Engineer: The target is a guanylate cyclase domain-containing protein from Clostridium: MKNYTALIIDLKRSRSYSVEDRNSIQNFIITVIEELNEVFSGSLAKNVEFSGGDEVQGLFLTPEAAYLYFRMFCMLIFPVEIRAGIGVGEWL

The starting nanobody, numbered sequentially, is: DVQLVESGGGVVQPGGSLRLSCVASGYTIDFPFMGWYRQAPGKEREKVAHILSDDFADYADSAKGRFTISRDESKNTVYLQMNSLRPEDTAAYYCRATDLYRRRRYWGQGTLVTVSS

Here is the predicted structure of the unmutated complex.
């Protein structure tokens, strides 16, 4: 039985951007996610990816890895505002 | 422009150790992500390790427990201590530095590691 750390990020910035700007921001965030997934590949149980709308999710082997990923993600996407939760649970 | 120069490769017997070094020059010395990759003949280049902070490193499964990545105090030199080397570790080893803010990746020219009896 193994516990993983979930990271869930909500990118609540859609209200003030045009459609073209939102698409550009999403494409940029996708490239940031892809790079971070490579860098953290030994610490991910499930790659971070969009789960729908403005939400991204991933599973980490440790809380430390999830926290560091989150810090790097926030720094790289600045000034896009986000909300995030980190939790420990069983992976089935 | 940023230049990365690897050193420390060579020929070693199975079970032996090598320490690789990568010196970064020509640009800002604060790369948040530096790491090592390797490529064996006929295979794709693969991650070995990244150092993300002084207290956090991320390793490929093949490297865990045997290799240690570290960085000197100046932050412009990264090391890979390779212990308990096996023939399957034979490859060209490449240093990588990533400037995520500018979205640029930098590679060294590589240093050859050969593990054979």
């Amino acid at each position: 039985m193994k516990n993983y750390t979930a990271l869930i990020i909500d990118l609540k910035r859609s209200r003030s951007y045009s459609v073209e700007d939102r698409n550009s921001i999403q494409n940029f965030i996708i490239t940031v996610i892809e790079e971070l997934n490579e860098v953290f590949s030994g610490s991910l149980a499930k790659n971070v990816e969009f789960s729908g709308g403005d939400e991204v999710q991933g599973l980490f082997l440790t809380p430390e890895a999830a926290y560091l990923y989150f810090r790097m993600f926030c720094m790289l996407i600045f000034p896009v505002e986000i909300r995030a939760g980190i939790g420990v649970g069983e992976w089935l | 422009d940023v230049q990365l120069v690897e050193s420390g490769g060579g020929v070693v017997q199975p079970g032996g150790s090598l320490r690789l070094s990568c010196v970064a020059s020509g640009y800002t010395i604060d790369f948040p992500f530096m790491g090592w990759y390797r490529q064996a003949p006929g295979k794709e280049r693969e991650k070995v390790a990244h150092i993300l902070s002084d207290d956090f490193a991320d390793y490929a499964d093949s490297a865990k427990g045997r290799f240690t990545i570290s960085r000197d105090e100046s932050k412009n030199t990264v090391y890979l201590q390779m212990n308990s080397l096996r023939p399957e570790d034979t490859a060209a080893y490449y240093c990588r530095a990533t400037d995520l803010y500018r979205r640029r990746r930098y590679w060294g020219q590589g240093t050859l590691v050969t593990v054979s009896s």

Analyst: All structures and outcomes here are computed predictions, not measurements.

Engineer: Binder Tyr59 grazes target Gly42, and binder Arg105 forms salt bridges with target Glu35 and Glu38. Is predicted binding lost with tyrosine 59 to glutamine and arginine 105 to glutamine?

Analyst: Yes, predicted binding declines, so the starting design remains the incumbent, our best so far. No reliable pose emerges. Losing the salt bridges may matter, though neither replacement is tested alone.

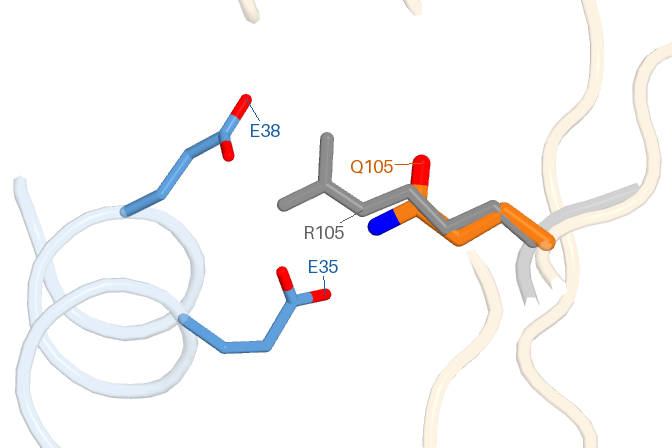
Arginine 105 to glutamine, old side chain gray and new orange, with target Glu35 and Glu38 in blue. These views use one predicted model apiece and draw its polar contacts as dashes; only those that persist from model to model count as bonds in the text.

Engineer: In CDR2, Leu52 touches target Val39 and Phe40, and Phe56 meets target Phe40, Ala65 and Leu68. Does leucine 52 to phenylalanine with phenylalanine 56 to valine gain or lose predicted affinity?

Analyst: It loses predicted affinity and has no dependable pose. Redistributing bulk may spoil the fit against this hydrophobic patch.

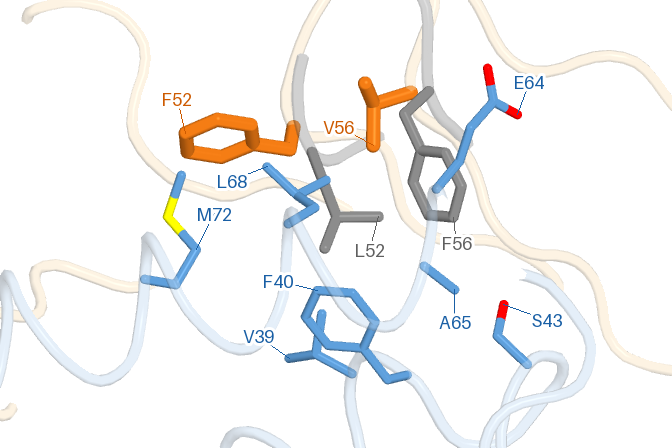
Leucine 52 to phenylalanine and phenylalanine 56 to valine, near target Val39, Phe40 and Leu68.

Engineer: If we swap in just phenylalanine 56 to leucine, at that same patch, does the modelled binder hold on differently?

Analyst: Yes, it is predicted to hold on better and becomes the incumbent. The pose shifts, setting Leu56 against target Leu68, Arg71, Met72 and Met75, while some framework hydrogen bonds disappear. A smaller hydrophobic side chain may settle more easily against this helix.

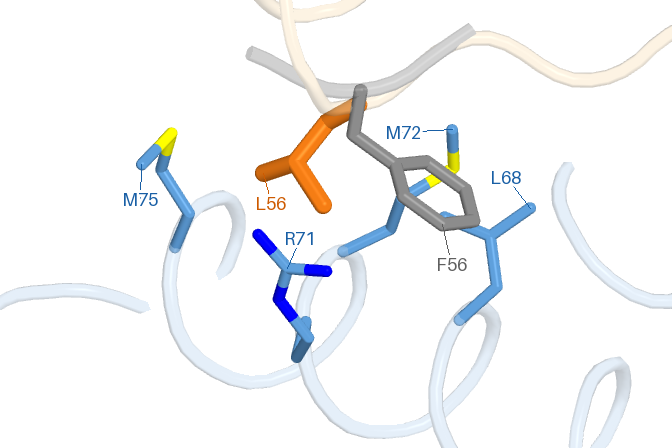
Phenylalanine 56 to leucine, with target Leu68, Arg71, Met72 and Met75.

Engineer: Binder Ala57 brushes target Leu68 and Met72. Does alanine 57 to proline bring stronger predicted binding than the incumbent's?

Analyst: No, predicted binding weakens sharply, with no trustworthy pose. Proline may distort the backbone beside binder Leu56.

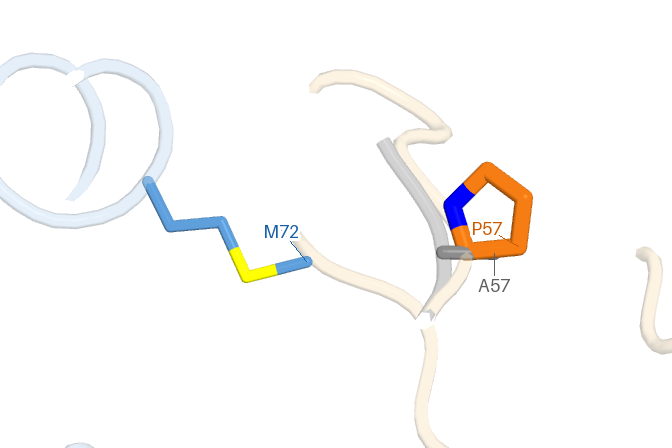
Alanine 57 to proline, near target Met72.

Engineer: Binder Asp55 forms a salt bridge with target Arg71, and CDR3's Tyr101 rests on target Phe28. Is predicted binding lost with aspartate 55 to leucine and tyrosine 101 to arginine?

Analyst: No, predicted binding improves, and both carry forward. Leu55 only skims target Met72, and Arg101 has no steady partner. The pose shifts, however, and binder Tyr37, Lys47 and His50 gain hydrogen bonds to target Glu38 or Glu35, so the benefit may be indirect.

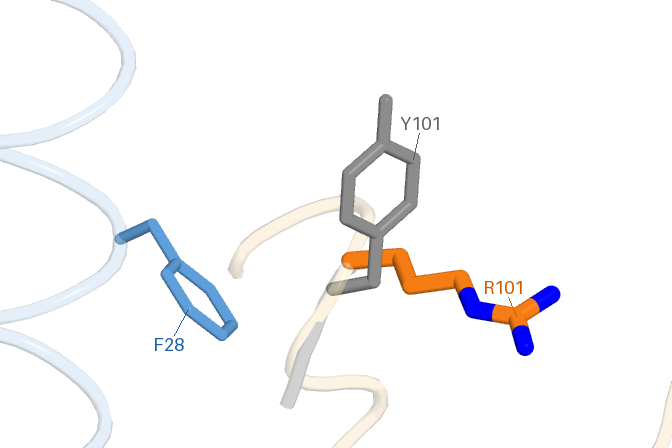
Tyrosine 101 to arginine, near target Phe28.

Engineer: CDR1's Phe33 contacts target Glu35, Leu36, Val39 and Leu76; binder Leu56 now meets target Val39, Phe40, Leu68 and Met72. Tell me whether phenylalanine 33 to proline with leucine 56 to phenylalanine gains or loses computed affinity.

Analyst: It loses computed affinity. Pro33 keeps only target Val39, and Phe56 only target Phe40 and Leu68. Thinner hydrophobic packing is the likely cost.

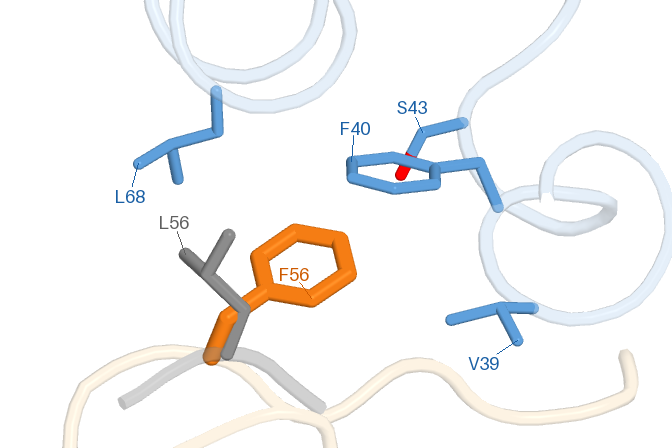
Leucine 56 to phenylalanine, with target Val39, Phe40 and Leu68.

Engineer: Binder Leu56 sits on that patch, and Arg103 lies against target Asn27 and Phe28. With leucine 56 to proline and arginine 103 to lysine, does the modelled hold change?

Analyst: Yes, the modelled hold is far weaker, and the pose is uncertain. Proline may deform CDR2, though the lysine could contribute.

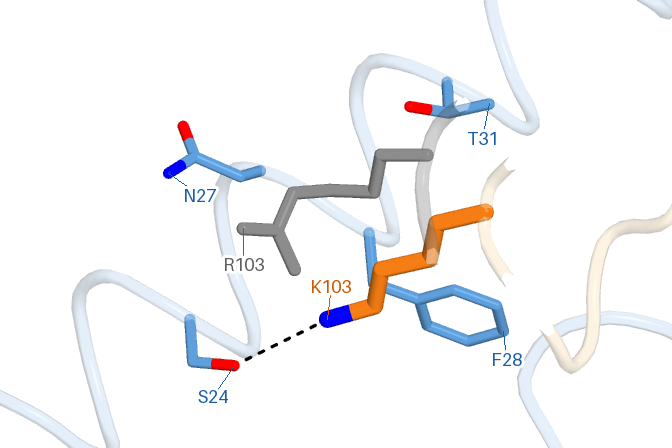
Arginine 103 to lysine, near target Asn27 and Phe28.

Engineer: Binder Asp58 touches target Val39 and hydrogen-bonds to target Ser41. Does aspartate 58 to asparagine, with that same arginine 103 to glycine, strengthen predicted binding?

Analyst: Yes, stronger binding is predicted, making this mutant the incumbent. Asn58 keeps the same contacts, while Gly103 just grazes target Thr31. The contacts don't explain the gain.

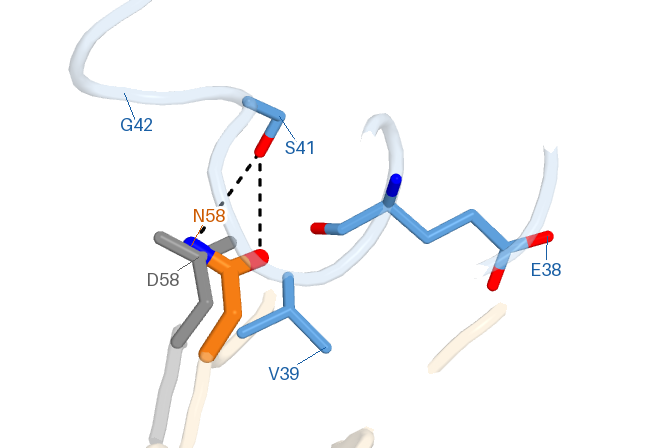
Aspartate 58 to asparagine, with target Val39 and Ser41.

Engineer: Binder Arg96 pairs with target Glu35 and Glu38; Arg101 touches target Phe28 and hydrogen-bonds to the target's Phe78 backbone. Is predicted binding lost with arginine 96 to asparagine and arginine 101 to aspartate?

Analyst: Yes, predicted binding declines. Asn96 has no stable contact, and Asp101 scarcely reaches target Phe28. Removing positive charge probably suits this acidic surface poorly.

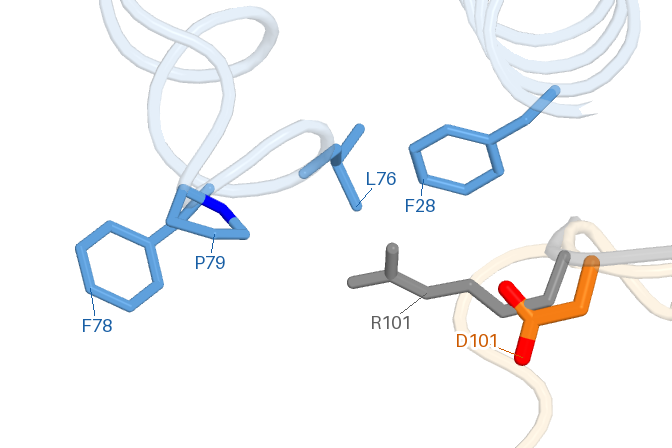
Arginine 101 to aspartate, near target Phe28 and Phe78.

Engineer: From those same contacts, does arginine 96 to asparagine with arginine 101 to glycine gain or lose expected affinity?

Analyst: It loses expected affinity. Asn96 again lacks a partner, and Gly101 only brushes target Phe28. No acid is added here, which points to the lost arginine contacts without separating the two positions.

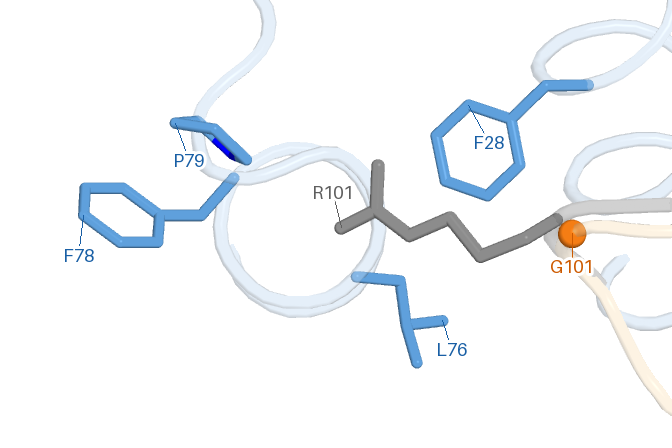
Arginine 101 to glycine, near target Phe28 and Phe78.

Engineer: Binder Leu100 nestles against target Phe28, Thr31 and Val32, and Arg105 now pairs with target Glu34 and Glu35. With leucine 100 to lysine and arginine 105 to glutamine, does the modelled binder hold on differently?

Analyst: Yes, it is predicted to lose much of its hold, with no credible pose. Charge on a largely nonpolar patch and missing salt bridges could both hurt.

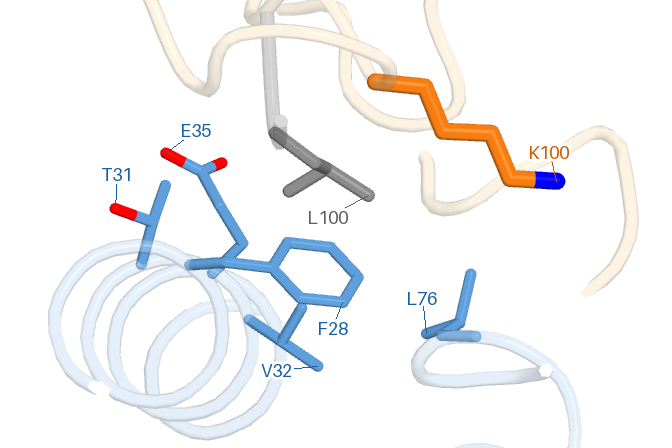
Leucine 100 to lysine, with target Phe28, Thr31 and Val32.

Engineer: Binder Phe33 spans target Glu35, Leu36, Val39 and Leu76, and Leu100 covers the target's Phe28 patch. Does phenylalanine 33 to valine with leucine 100 to histidine strengthen predicted binding?

Analyst: No, predicted binding weakens greatly. Val33 reaches only target Leu76, His100 meets target Phe28, Val32 and Leu76, and binder His50 loses its glutamate contacts. Valine may underfill the ring's space, though its effect isn't isolated.

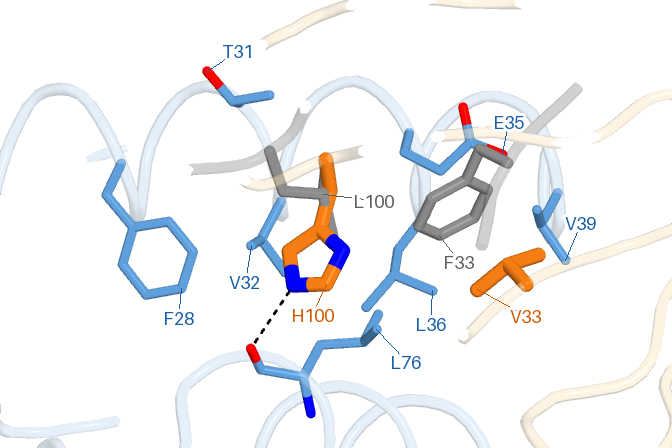
Phenylalanine 33 to valine and leucine 100 to histidine, near target Phe28, Val32, Val39 and Leu76.

Engineer: Binder Leu52 now leans on target Met72. Is predicted binding lost with leucine 52 to isoleucine?

Analyst: Yes, predicted binding declines. Ile52 touches target Val39, Met72 and Leu76, but binder His50 loses target Glu35, and binder Leu56 loses target Val39. Branching nearer the backbone may unsettle these neighbours.

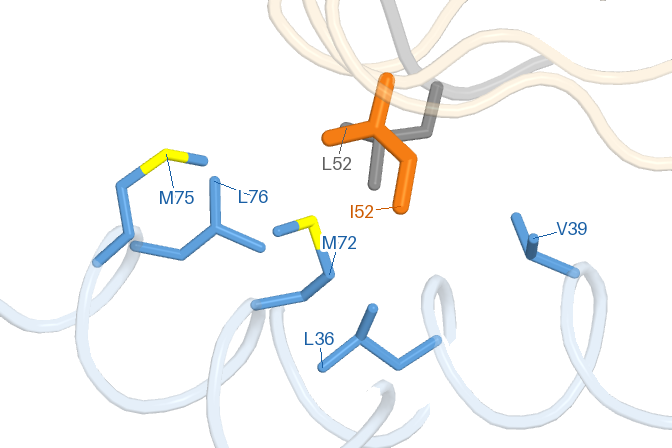
Leucine 52 to isoleucine, with target Val39, Met72 and Leu76.

Engineer: Binder Thr98 touches and hydrogen-bonds to target Glu35, while Arg101 engages target Phe28 and Phe78. Tell me whether threonine 98 to valine with arginine 101 to tryptophan gains or loses predicted affinity.

Analyst: Neither; predicted affinity is about unchanged, and the incumbent stays. Val98 still meets target Glu35 and Trp101 target Phe28, without the hydrogen bonds. A new salt bridge from binder Lys47 to target Glu38 may help compensate.

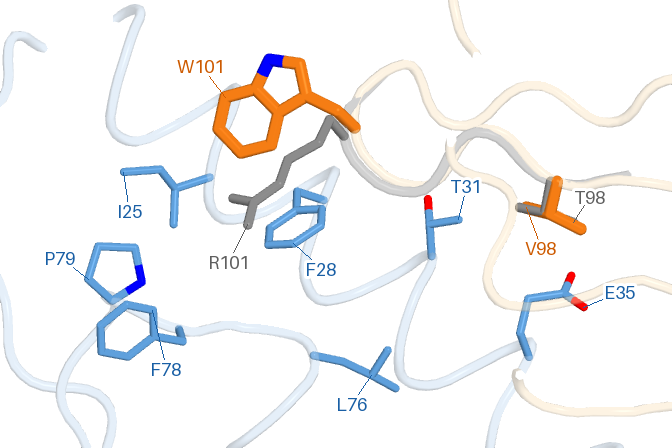
Threonine 98 to valine and arginine 101 to tryptophan, near target Phe28, Glu35 and Phe78.

Engineer: Binder Leu52 rests on target Met72, and Thr98 on target Glu35. With leucine 52 to aspartate and threonine 98 to isoleucine, does the modelled hold change?

Analyst: Yes, the modelled hold falls steeply, leaving no reliable pose. Burying a carboxylate in a hydrophobic patch is probably costly, and isoleucine may add crowding.

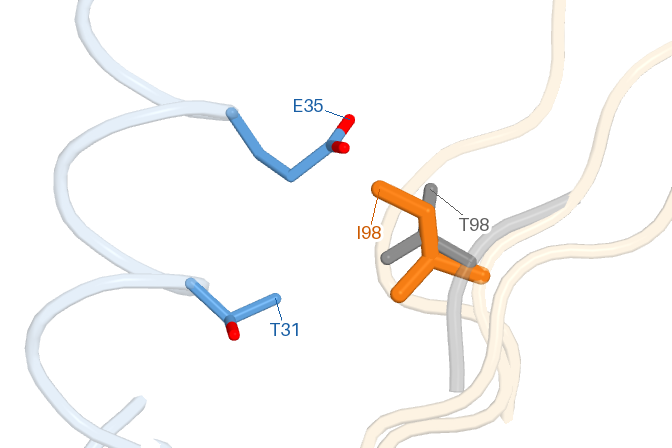
Threonine 98 to isoleucine, near target Thr31 and Glu35.

Engineer: Binder Asn58 contacts target Val39 and Ser41. Does asparagine 58 to serine bring stronger predicted binding?

Analyst: No; predicted binding roughly matches the incumbent, which stays. Ser58 keeps target Val39 and trades the hydrogen bond with target Ser41 for one to the target's Glu38 backbone, apparently an even exchange.

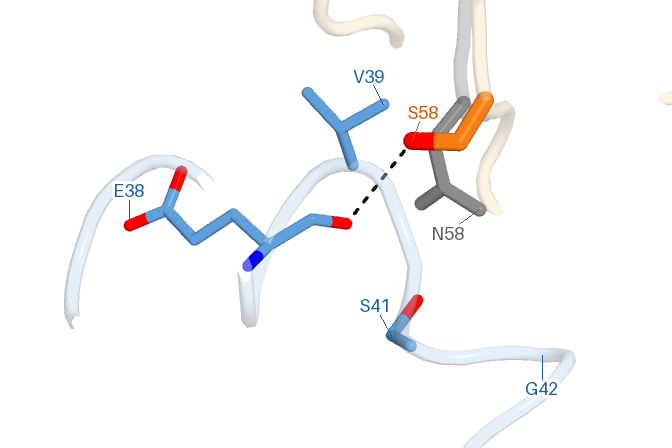
Asparagine 58 to serine, with target Glu38, Val39 and Ser41.

Engineer: Binder Phe33 lies among target Glu35, Leu36, Val39 and Leu76. Is predicted binding lost with phenylalanine 33 to tyrosine?

Analyst: Yes, predicted binding drops severely, with no convincing pose. Only a hydroxyl is added, suggesting that this mostly nonpolar site lacks room or a partner for it.

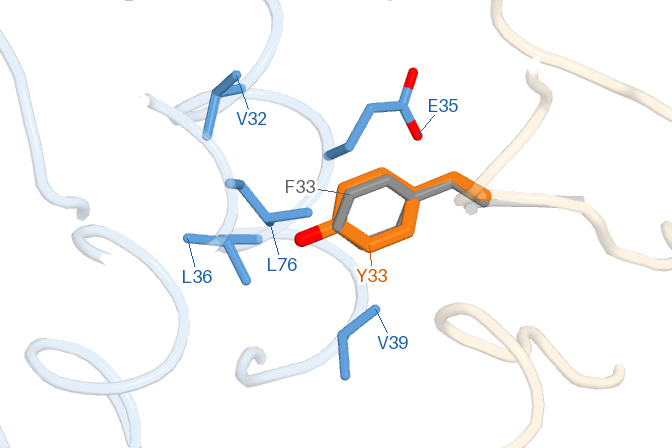
Phenylalanine 33 to tyrosine, with target Leu36, Val39 and Leu76.

Engineer: Binder Ser53 has no steady contact, and Leu100 touches target Phe28, Thr31 and Val32. Does serine 53 to tyrosine with leucine 100 to threonine gain or lose computed affinity?

Analyst: It gains computed affinity, and both are kept. Tyr53 reaches target Met75, Thr100 retains leucine's partners, and binder Asn58 and Arg101 add hydrogen bonds to the target's backbone. The broader interface may explain the gain.

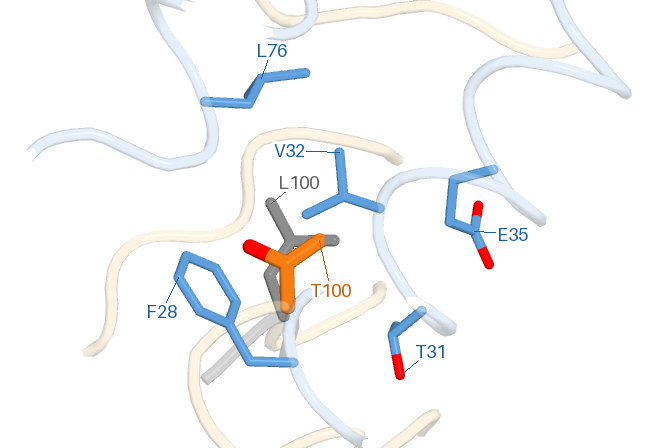
Leucine 100 to threonine, with target Phe28, Thr31 and Val32.

Engineer: Which design is best overall?

Analyst: That mutant, predicted to bind far better than the start: DVQLVESGGGVVQPGGSLRLSCVASGYTIDFPFMGWYRQAPGKEREKVAHILYDLLANYADSAKGRFTISRDESKNTVYLQMNSLRPEDTAAYYCRATDTRRGRRYWGQGTLVTVSS

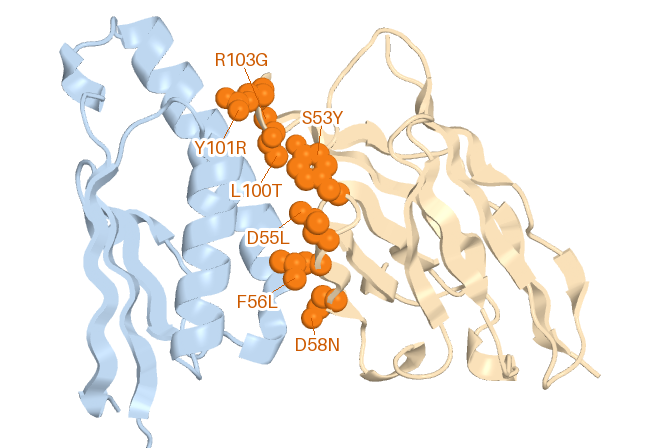
The final complex, target pale blue and binder pale orange, with changed side chains as orange spheres.

Engineer: What does this target want from a binder?

Analyst: The predictions favor hydrophobic packing flanked by positive charge. On the binder, that means phenylalanine at 33 against target Leu36, Val39 and Leu76, and leucines at 52 and 56 around target Met72, each supported by a single replacement.

Paired replacements suggest keeping binder Arg96 and Arg105 opposite the target's Glu34, Glu35 and Glu38, where binder Tyr37, Lys47, His50 and Thr98 add hydrogen bonds. They also favor a binder with Tyr53, Thr100 and Arg101, while position 58 accepts asparagine or serine.

The predictions argue against a smaller or hydroxyl-bearing side chain at binder position 33, isoleucine at 52 and proline at 56 or 57, and, less certainly, against charge at 52 or 100.